Mutating a minibinder against a Chloroflexota ACT domain-containing protein

The target was an ACT domain-containing protein from a Chloroflexota bacterium, and the sequence used may cover just one domain of it. The site lay mainly across its beta strands and the adjoining loops.

Target sequence: MLVTRHHDRPGVVGTVGTVLADAGVNISSLELSRLSAAGEAMMFVSVDQPVPAPALERLRADPAIVEASMVELPYRE

Starting binder, a helical design of 70 residues: STVEERALAFKNVVGQGASVTHARMILMNLRARVDRLLAERSEENEALIEEGEELFDKREDIFEDYAANN

In silico complex, binder last:
């Protein structure tokens, strides 16, 4: 799972989608979460493979993206 | 479940040394999802929940009556 914290502005979902597509990573699901009126939002992106480090660095380099984390889930029991 | 996934996300980003803000916003999302489930249950099932609790309370009173009379 990719977790992003970003400024709540148009085009951030498109940026994440483009970076992941360029890295050959498929998105299984995406949740956009607004937690306050403070102008920041969080995105929870389920992916079918680990996001490569270069792609993660491209995300972190985008001015709208404040922080990004990769979370490995034990997907099944 | 999504709640379980958010709990794991919180624990993992803390273990990775993510910022306090990052971890806190994951925890806020987890709380909001739990609260939404409870609110939806209350809105749709409130009458059923109240009926069940009332029957349960009535059962206790009935059993006390039964014990006093028998």
């Amino acid at each position: 799972m990719l977790v992003t914290r970003h400024h709540d502005r148009p085009g951030v979902v498109g940026t994440v989608g483009t970076v992941l597509a360029d890295a050959g990573v498929n998105i299984s699901s995406l949740e956009l979460s607004r937690l306050s009126a403070a102008g920041e939002a969080m995105m929870f992106v389920s992916v079918d493979q680990p996001v490569p480090a270069p792609a993660l660095e491209r995300l972190r380099a985008d001015p709208a993206i404040v922080e990004a984390s990769m979370v490995e889930l034990p997907y099944r029991e | 479940s999504t709640v379980e996934e958010r709990a794991l996300a919180f624990k993992n980003v803390v273990g990775q040394g993510a910022s306090v803000t990052h971890a806190r916003m994951i925890l806020m999302n987890l709380r909001a999802r739990v609260d939404r489930l409870l609110a939806e249950r209350s809105e749709e099932n409130e009458a059923l929940i109240e009926e069940g609790e009332e029957l349960f309370d009535k059962r206790e009173d009935i059993f006390e009556d039964y014990a006093a009379n028998n």

All structures and binding outcomes described here were computed, and none was measured.

At the start, the binder's first helix lay along target M70, V71, L73 and P74. Its second helix covered a hydrophobic patch formed by target V3, L35, M42 and F44. Polar contacts flanked that patch: binder R6 and R33 formed salt bridges with target E31, and binder S19, in the loop between these helices, hydrogen-bonded to target E67. Each mutant was built on the running best, initially the starting design.

1. Honestly, the E5I/S19W/H22E mutant looked like a large step backward in predicted binding. Binder E5 had touched target L73, S19 had hydrogen-bonded to target E67, and H22 had rested against target V3, M42 and E67 while bonding to S69. The mutant could not be placed reliably. Losing the serine hydroxyl and bringing a negative charge near target E67 were both plausible causes.

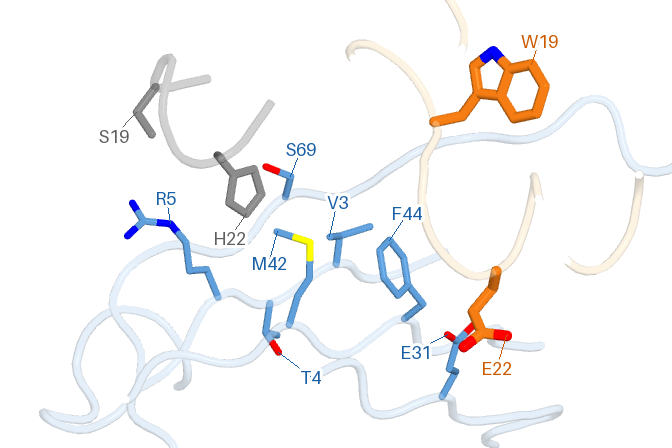
Binder S19W and H22E overlaid on the earlier pose near target V3, R5, M42 and S69, with old side chains gray, new ones orange and target residues blue. Each close-up shows one of several predicted models, with close polar atoms joined by dashes; the discussion ignores those that don't recur across predictions.

2. Assessed R6V, M25F and R33F; the binder was predicted to underperform the running best by far. The mutations removed both arginines that paired with target E31, and put a rigid ring where flexible M25 had fitted among target R5, L35, A41 and M42. No dependable complex emerged, and either charge or shape could have been responsible.

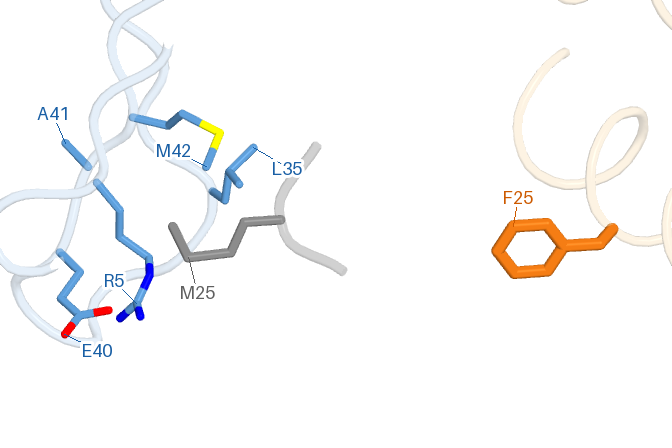
Binder M25F overlaid on the earlier pose, with target R5, L35, A41 and M42.

3. With R6K, V13N and T21Y, the predicted affinity for the target fell sharply. Binder R6 had engaged target E31 and F44, V13 had grazed target S69 and V71, and T21 had leaned on target R5. The new contacts were uncertain. Lysine kept the positive charge, so the polar asparagine and bulky tyrosine seemed likelier culprits.

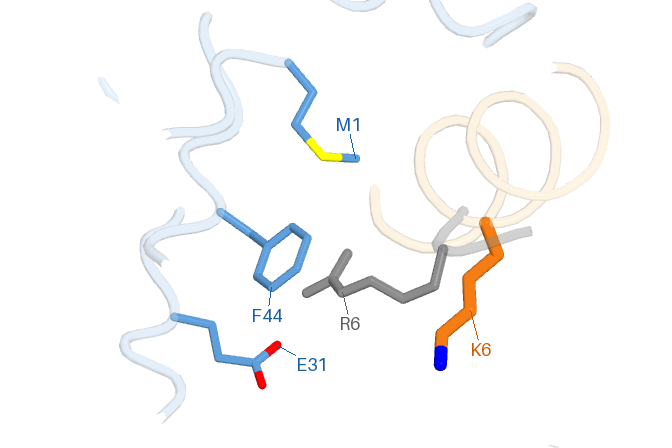
Binder R6K overlaid on the earlier pose, with target M1, E31 and F44.

4. Given S19Q, H22F and M25V, the mutant was expected to fall far short of the running best in binding the target. It had no trustworthy placement. Replacing binder S19 and H22 removed side chains that had bonded to target E67 and S69, and valine, short and less suited to a helix, probably lacked methionine's reach toward target L35 and A41. These effects could not be separated.

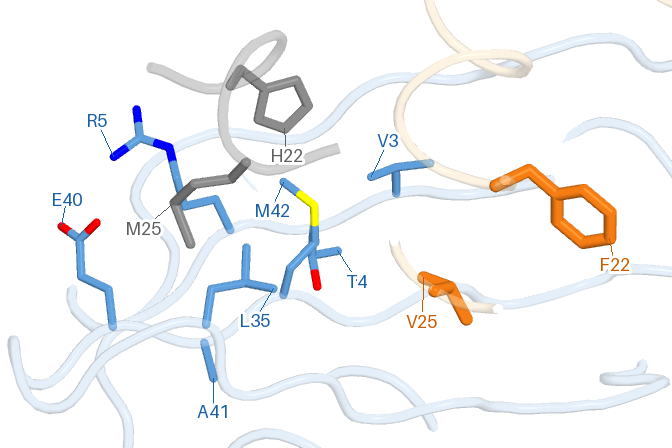
Binder H22F and M25V overlaid on the earlier pose, with target V3, R5, L35 and M42.

5. The H22I/I26Q/M28Q mutant honestly looked like a major setback in the predictions. Binder H22 and I26 had shared target V3 and M42, I26 had also reached target F44, and M28 had touched target L35. The binding geometry was unresolved, but polar glutamines would probably be poor partners for this hydrophobic surface.

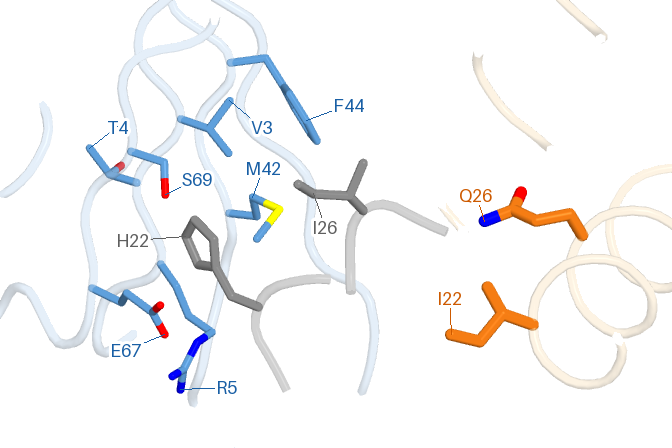
Binder H22I and I26Q overlaid on the earlier pose, with target V3, M42, F44 and S69.

6. Assessed H22F, R36F and L48E; the binder outperformed the running best in modelled binding. Where histidine had touched target V3, M42 and E67 and bonded to S69, phenylalanine lay against V3, T4, R5 and E67. Binder Q16 took over the bond to target S69 and binder L8 reached target V71, although binder I26 lost target V3 and binder R33 lost its salt bridge. The larger, nonpolar ring may have suited the strand surface. Binder positions 36 and 48 made no lasting target contact before or after, but indirect contributions remained possible. All three mutations were carried forward.

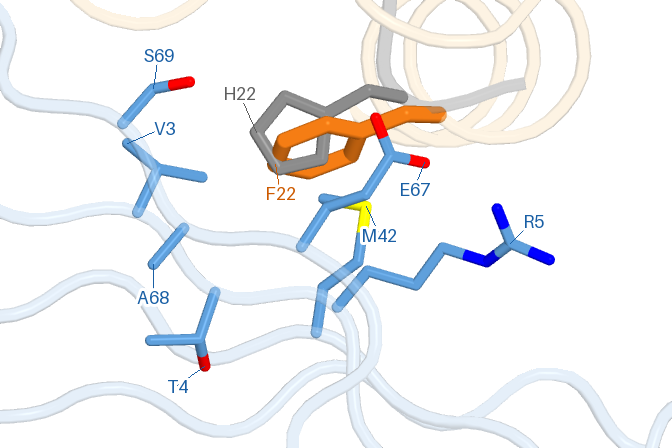
Binder H22F with target V3, T4, R5, M42 and E67.

7. With I26F alone, the computed affinity dropped steeply. Isoleucine had sat against target M42, and the mutant gave no credible complex. The space there was probably too tight for an aromatic ring, hydrophobic though it was.

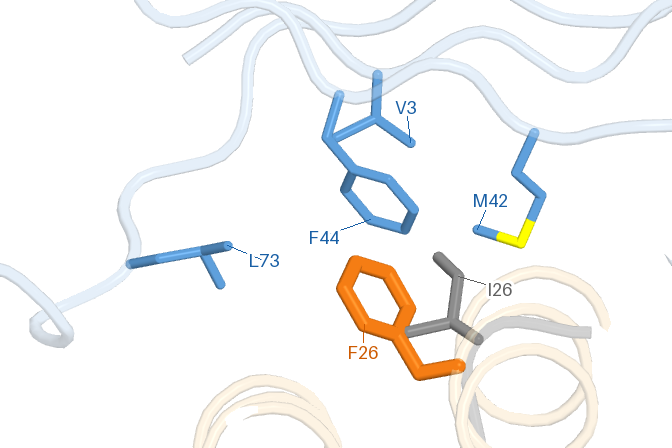
Binder I26F with target V3, M42, F44 and L73.

8. Given A18K, the mutant was expected to roughly equal the running best in binding the target. The loop alanine had only brushed target E67. Lysine came close to the similarly positive target R60, while binder F22 gained contact with target A68, so repulsion and extra packing may have cancelled. The running best was unchanged.

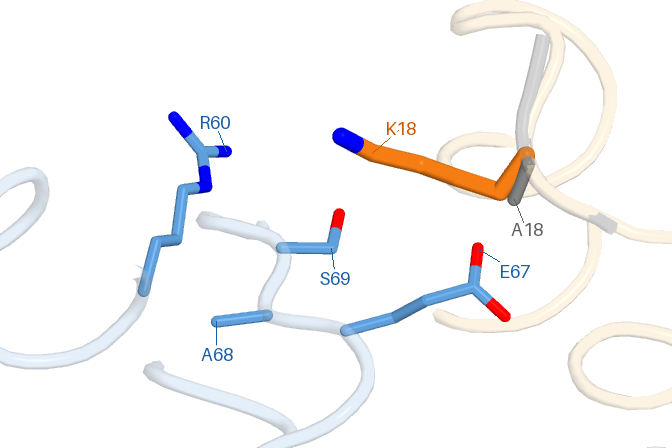
Binder A18K with target R60, E67, A68 and S69.

9. Honestly, the R6K mutant looked like an improvement in predicted binding. Lysine kept both the salt bridge to target E31 and the contact with target F44, and binder S1 gained backbone and side-chain hydrogen bonds to E31. The smaller charged group may have fitted more easily beside that glutamate. R6K joined the running best, which suggested that it had not been the trouble in mutant 3, though the background differed.

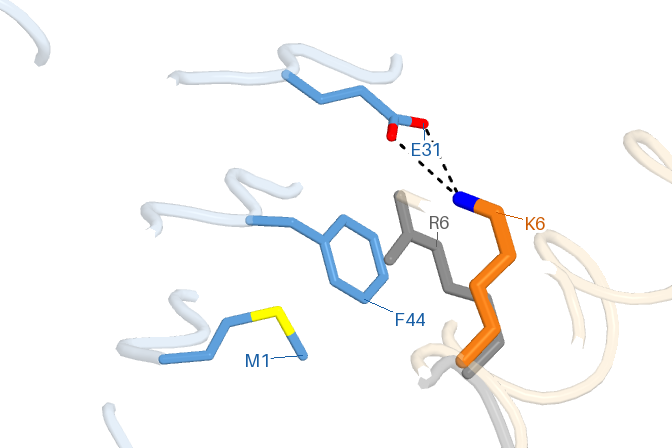
Binder R6K with target M1, E31 and F44.

10. Assessed Q16G, A18K and N70S; the binder was predicted to underperform the running best badly. Binder Q16 had hydrogen-bonded to target S69 and the backbone of target M70, whereas glycine held no stable contact. Binder K18 again approached target R60, and binder position 70 stayed off the interface. New contacts from binder E5, N12 and F22 to target M1, S69 and A68, respectively, did not compensate. Since A18K alone had been neutral, suspicion fell on the glycine, which could also have loosened the helix.

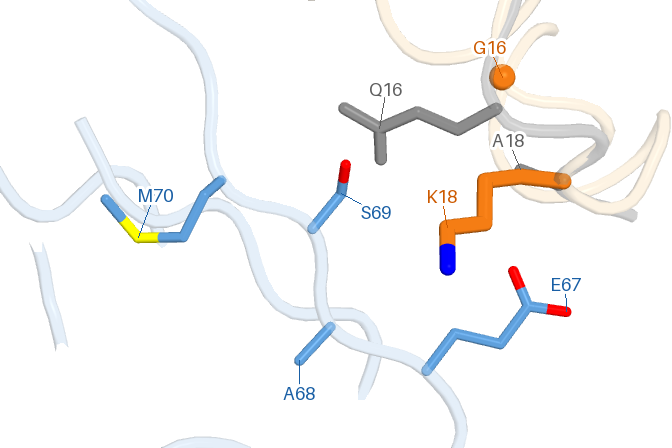
Binder A18K and Q16G with target E67, A68, S69 and M70.

11. With K58Y, the modelled affinity fell a long way. Binder K58, in the third helix, had made no persistent contact with the target, yet the mutant could not be positioned with confidence. The contacts did not explain this result.

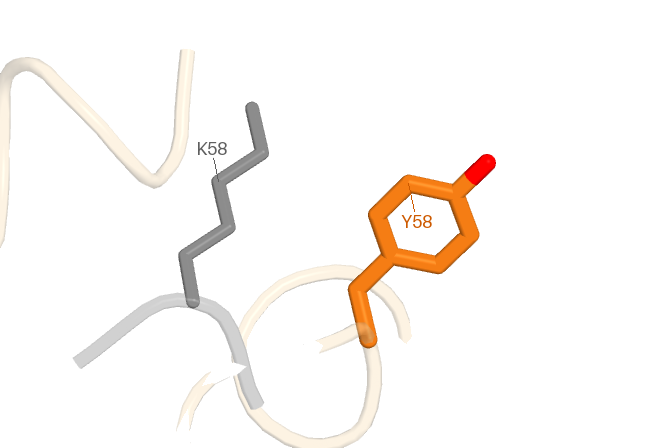
Binder K58Y overlaid on the earlier pose, with no target residue near enough to draw.

12. Given A18K, K58Y and E60K, the mutant was expected to surpass the running best in binding the target. Binder K18 still sat near target R60, but now hydrogen-bonded to the backbone of target A68. Binder F22 also gained target A68, while binder A9 lost its packing against target V71. Binder positions 58 and 60 remained out of regular contact with the target. A18K alone had been neutral and K58Y alone very unfavorable, so the gain probably reflected E60K or an interplay among the mutations; E60K was never tested alone. All three were carried forward.

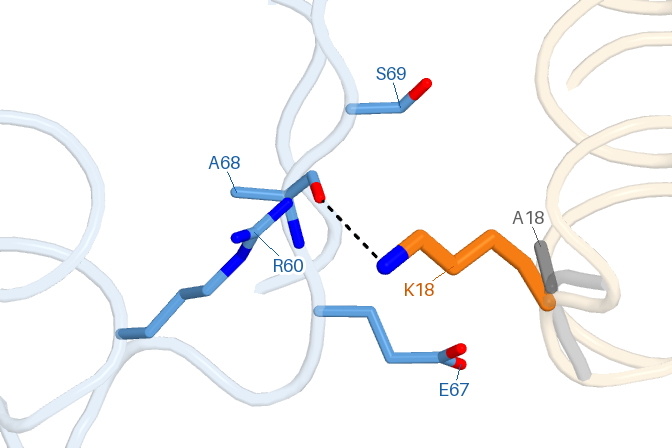
Binder A18K with target R60, E67, A68 and S69.

13. The K18G/F22I/M25Y mutant frankly looked like a big step backward in computed binding. Binder K18 had bonded to target A68, F22 had spread over target V3, T4, R5, M42, E67 and A68, and M25 had nestled among target R5, L35, A37, E40, A41 and M42. No reliable arrangement was found. Shrinking one central side chain while enlarging its neighbor may have spoiled the fit.

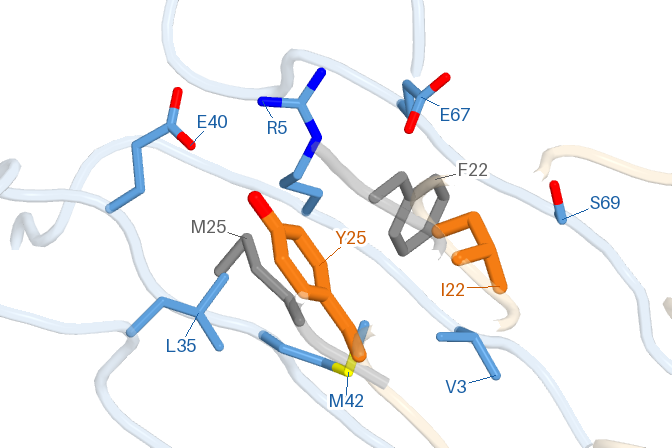
Binder F22I and M25Y with target V3, R5, L35, M42 and E67.

14. Assessed E5R, A9F and F22H; the binder greatly underperformed the running best in the predictions. Binder E5 had touched target M1 and L73, and A9 had sat just within reach of target M1, V3, F44 and V71. The new interface was undetermined. A ring at position 9 could have wedged the partners apart, and restoring histidine may have undone the packing of F22.

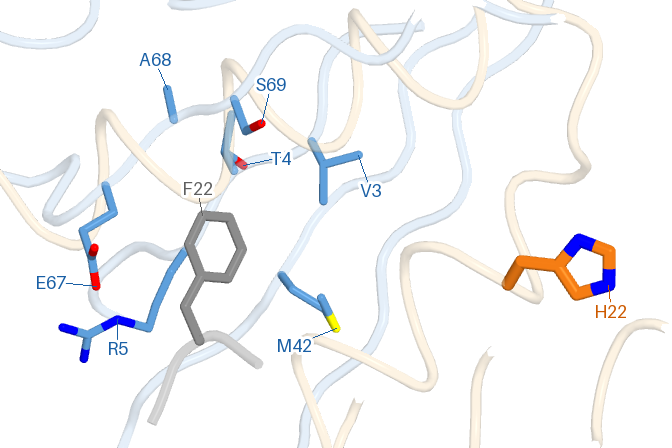
Binder F22H overlaid on the earlier pose, with target V3, R5, M42 and E67.

15. With F22I, M25Y and I26L, the predicted affinity plunged. All three original side chains had converged on target M42, and their replacements yielded no convincing complex. The new residues were still largely hydrophobic, which suggested that this patch also demanded particular shapes.

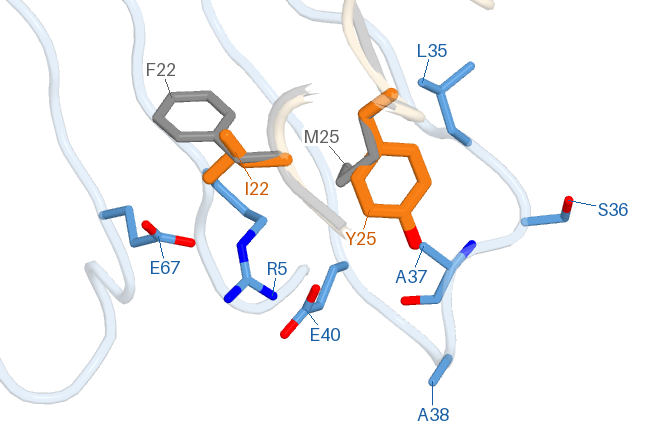
Binder F22I and M25Y overlaid on the earlier pose, with target R5, L35, E40 and E67.

16. Given F22S, the mutant was expected to bind far more weakly than the running best. Its position on the target was uncertain, but this single mutation isolated the importance of residue 22. A small polar serine presumably could not fill the space the ring had occupied between target V3, R5, M42 and E67.

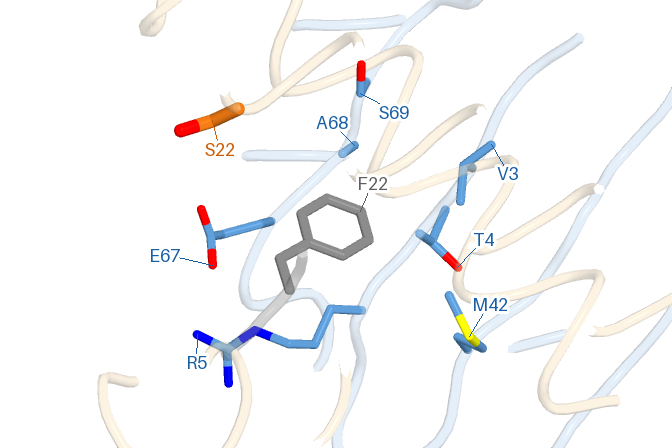
Binder F22S overlaid on the earlier pose, with target V3, R5, M42 and E67.

17. Honestly, the K6R mutant looked like a large step backward in modelled binding. Arginine retained the salt bridge to target E31 and the contact with target F44, and binder N29 even gained contact with target L35. The contacts therefore did not account for the loss, although the preference for lysine agreed with mutant 9.

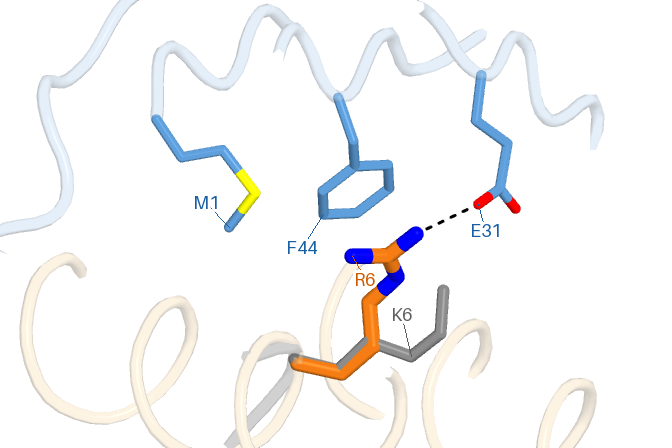
Binder K6R with target M1, E31 and F44.

18. Assessed S1N, L8K and T21H; the binder was predicted to trail the running best by a wide margin. Binder S1 no longer had a consistent target contact by this stage, but L8 had lain against target V71, L73 and P74, and T21 against target R5. The mutant had no well-defined binding mode. A charged lysine in place of leucine on that nonpolar stretch seemed the likeliest problem.

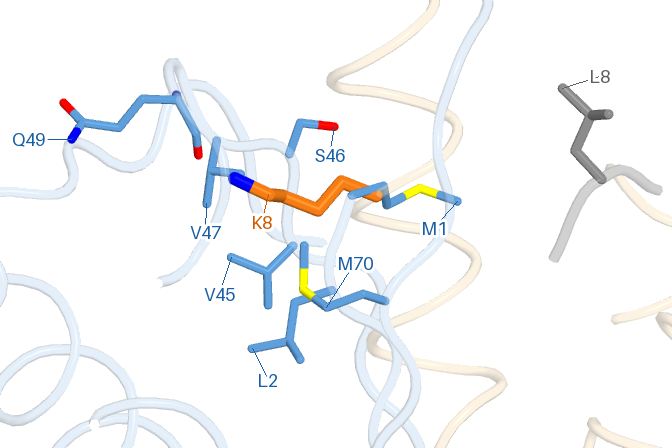
Binder L8K overlaid on the earlier pose, with target M1, L2, V47 and M70.

19. With S1N, M25Q and M28Q, the computed affinity fell heavily. Binder S1 had been essentially free and M28 had only skimmed target L35 and S36, whereas M25 had been surrounded by target residues including L35, A41 and M42. No secure placement was obtained. The added polarity at position 25 was the most plausible cause, though it was not isolated.

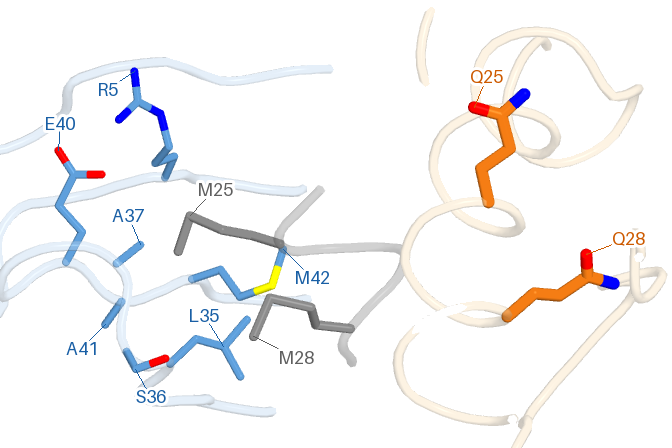
Binder M25Q and M28Q overlaid on the earlier pose, with target R5, L35, S36 and M42.

The overall best was mutant 12, which carried R6K, A18K, H22F, R36F, L48E, K58Y and E60K. It was predicted to bind far better than the starting design, and its interface was modelled with confidence.

Final binder: STVEEKALAFKNVVGQGKSVTFARMILMNLRARVDFLLAERSEENEAEIEEGEELFDYRKDIFEDYAANN

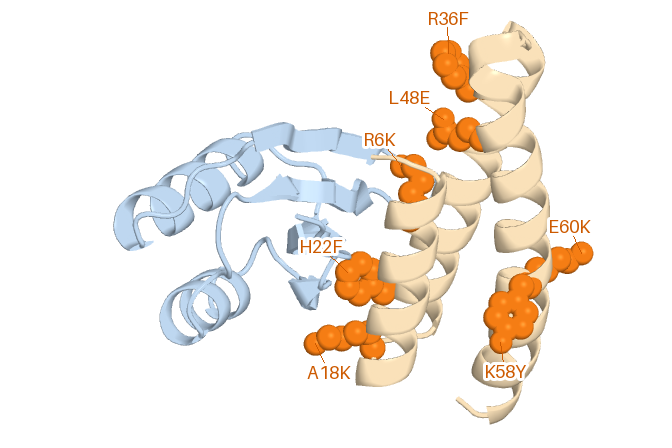
The whole final complex, with the target pale blue, the binder pale orange and the side chains that differ from the start as orange spheres.

The predictions favored a closely fitted hydrophobic center around target M42, supplied by binder F22, M25 and I26. Single mutations supported phenylalanine over serine at position 22 and isoleucine over phenylalanine at 26. The case for flexible methionine at 25, and for binder L8 against target V71, L73 and P74, rested on contacts and combined mutations.

Around that center, the predictions preferred lysine to arginine at binder position 6, opposite target E31. The best design also held hydrogen bonds from binder Q16 to target S69 and M70, S19 to target E67, N29 to target S33, and K18 to the backbone of target A68, although K18 gave no predicted gain alone. The changes to avoid appeared to be extra bulk at binder positions 9, 25 and 26, polar or charged residues on the hydrophobic contacts, and removal of the hydrogen-bonding side chains at 16 and 19. Mutations in the third helix could shift predicted binding without touching the target, so they were best judged in combination.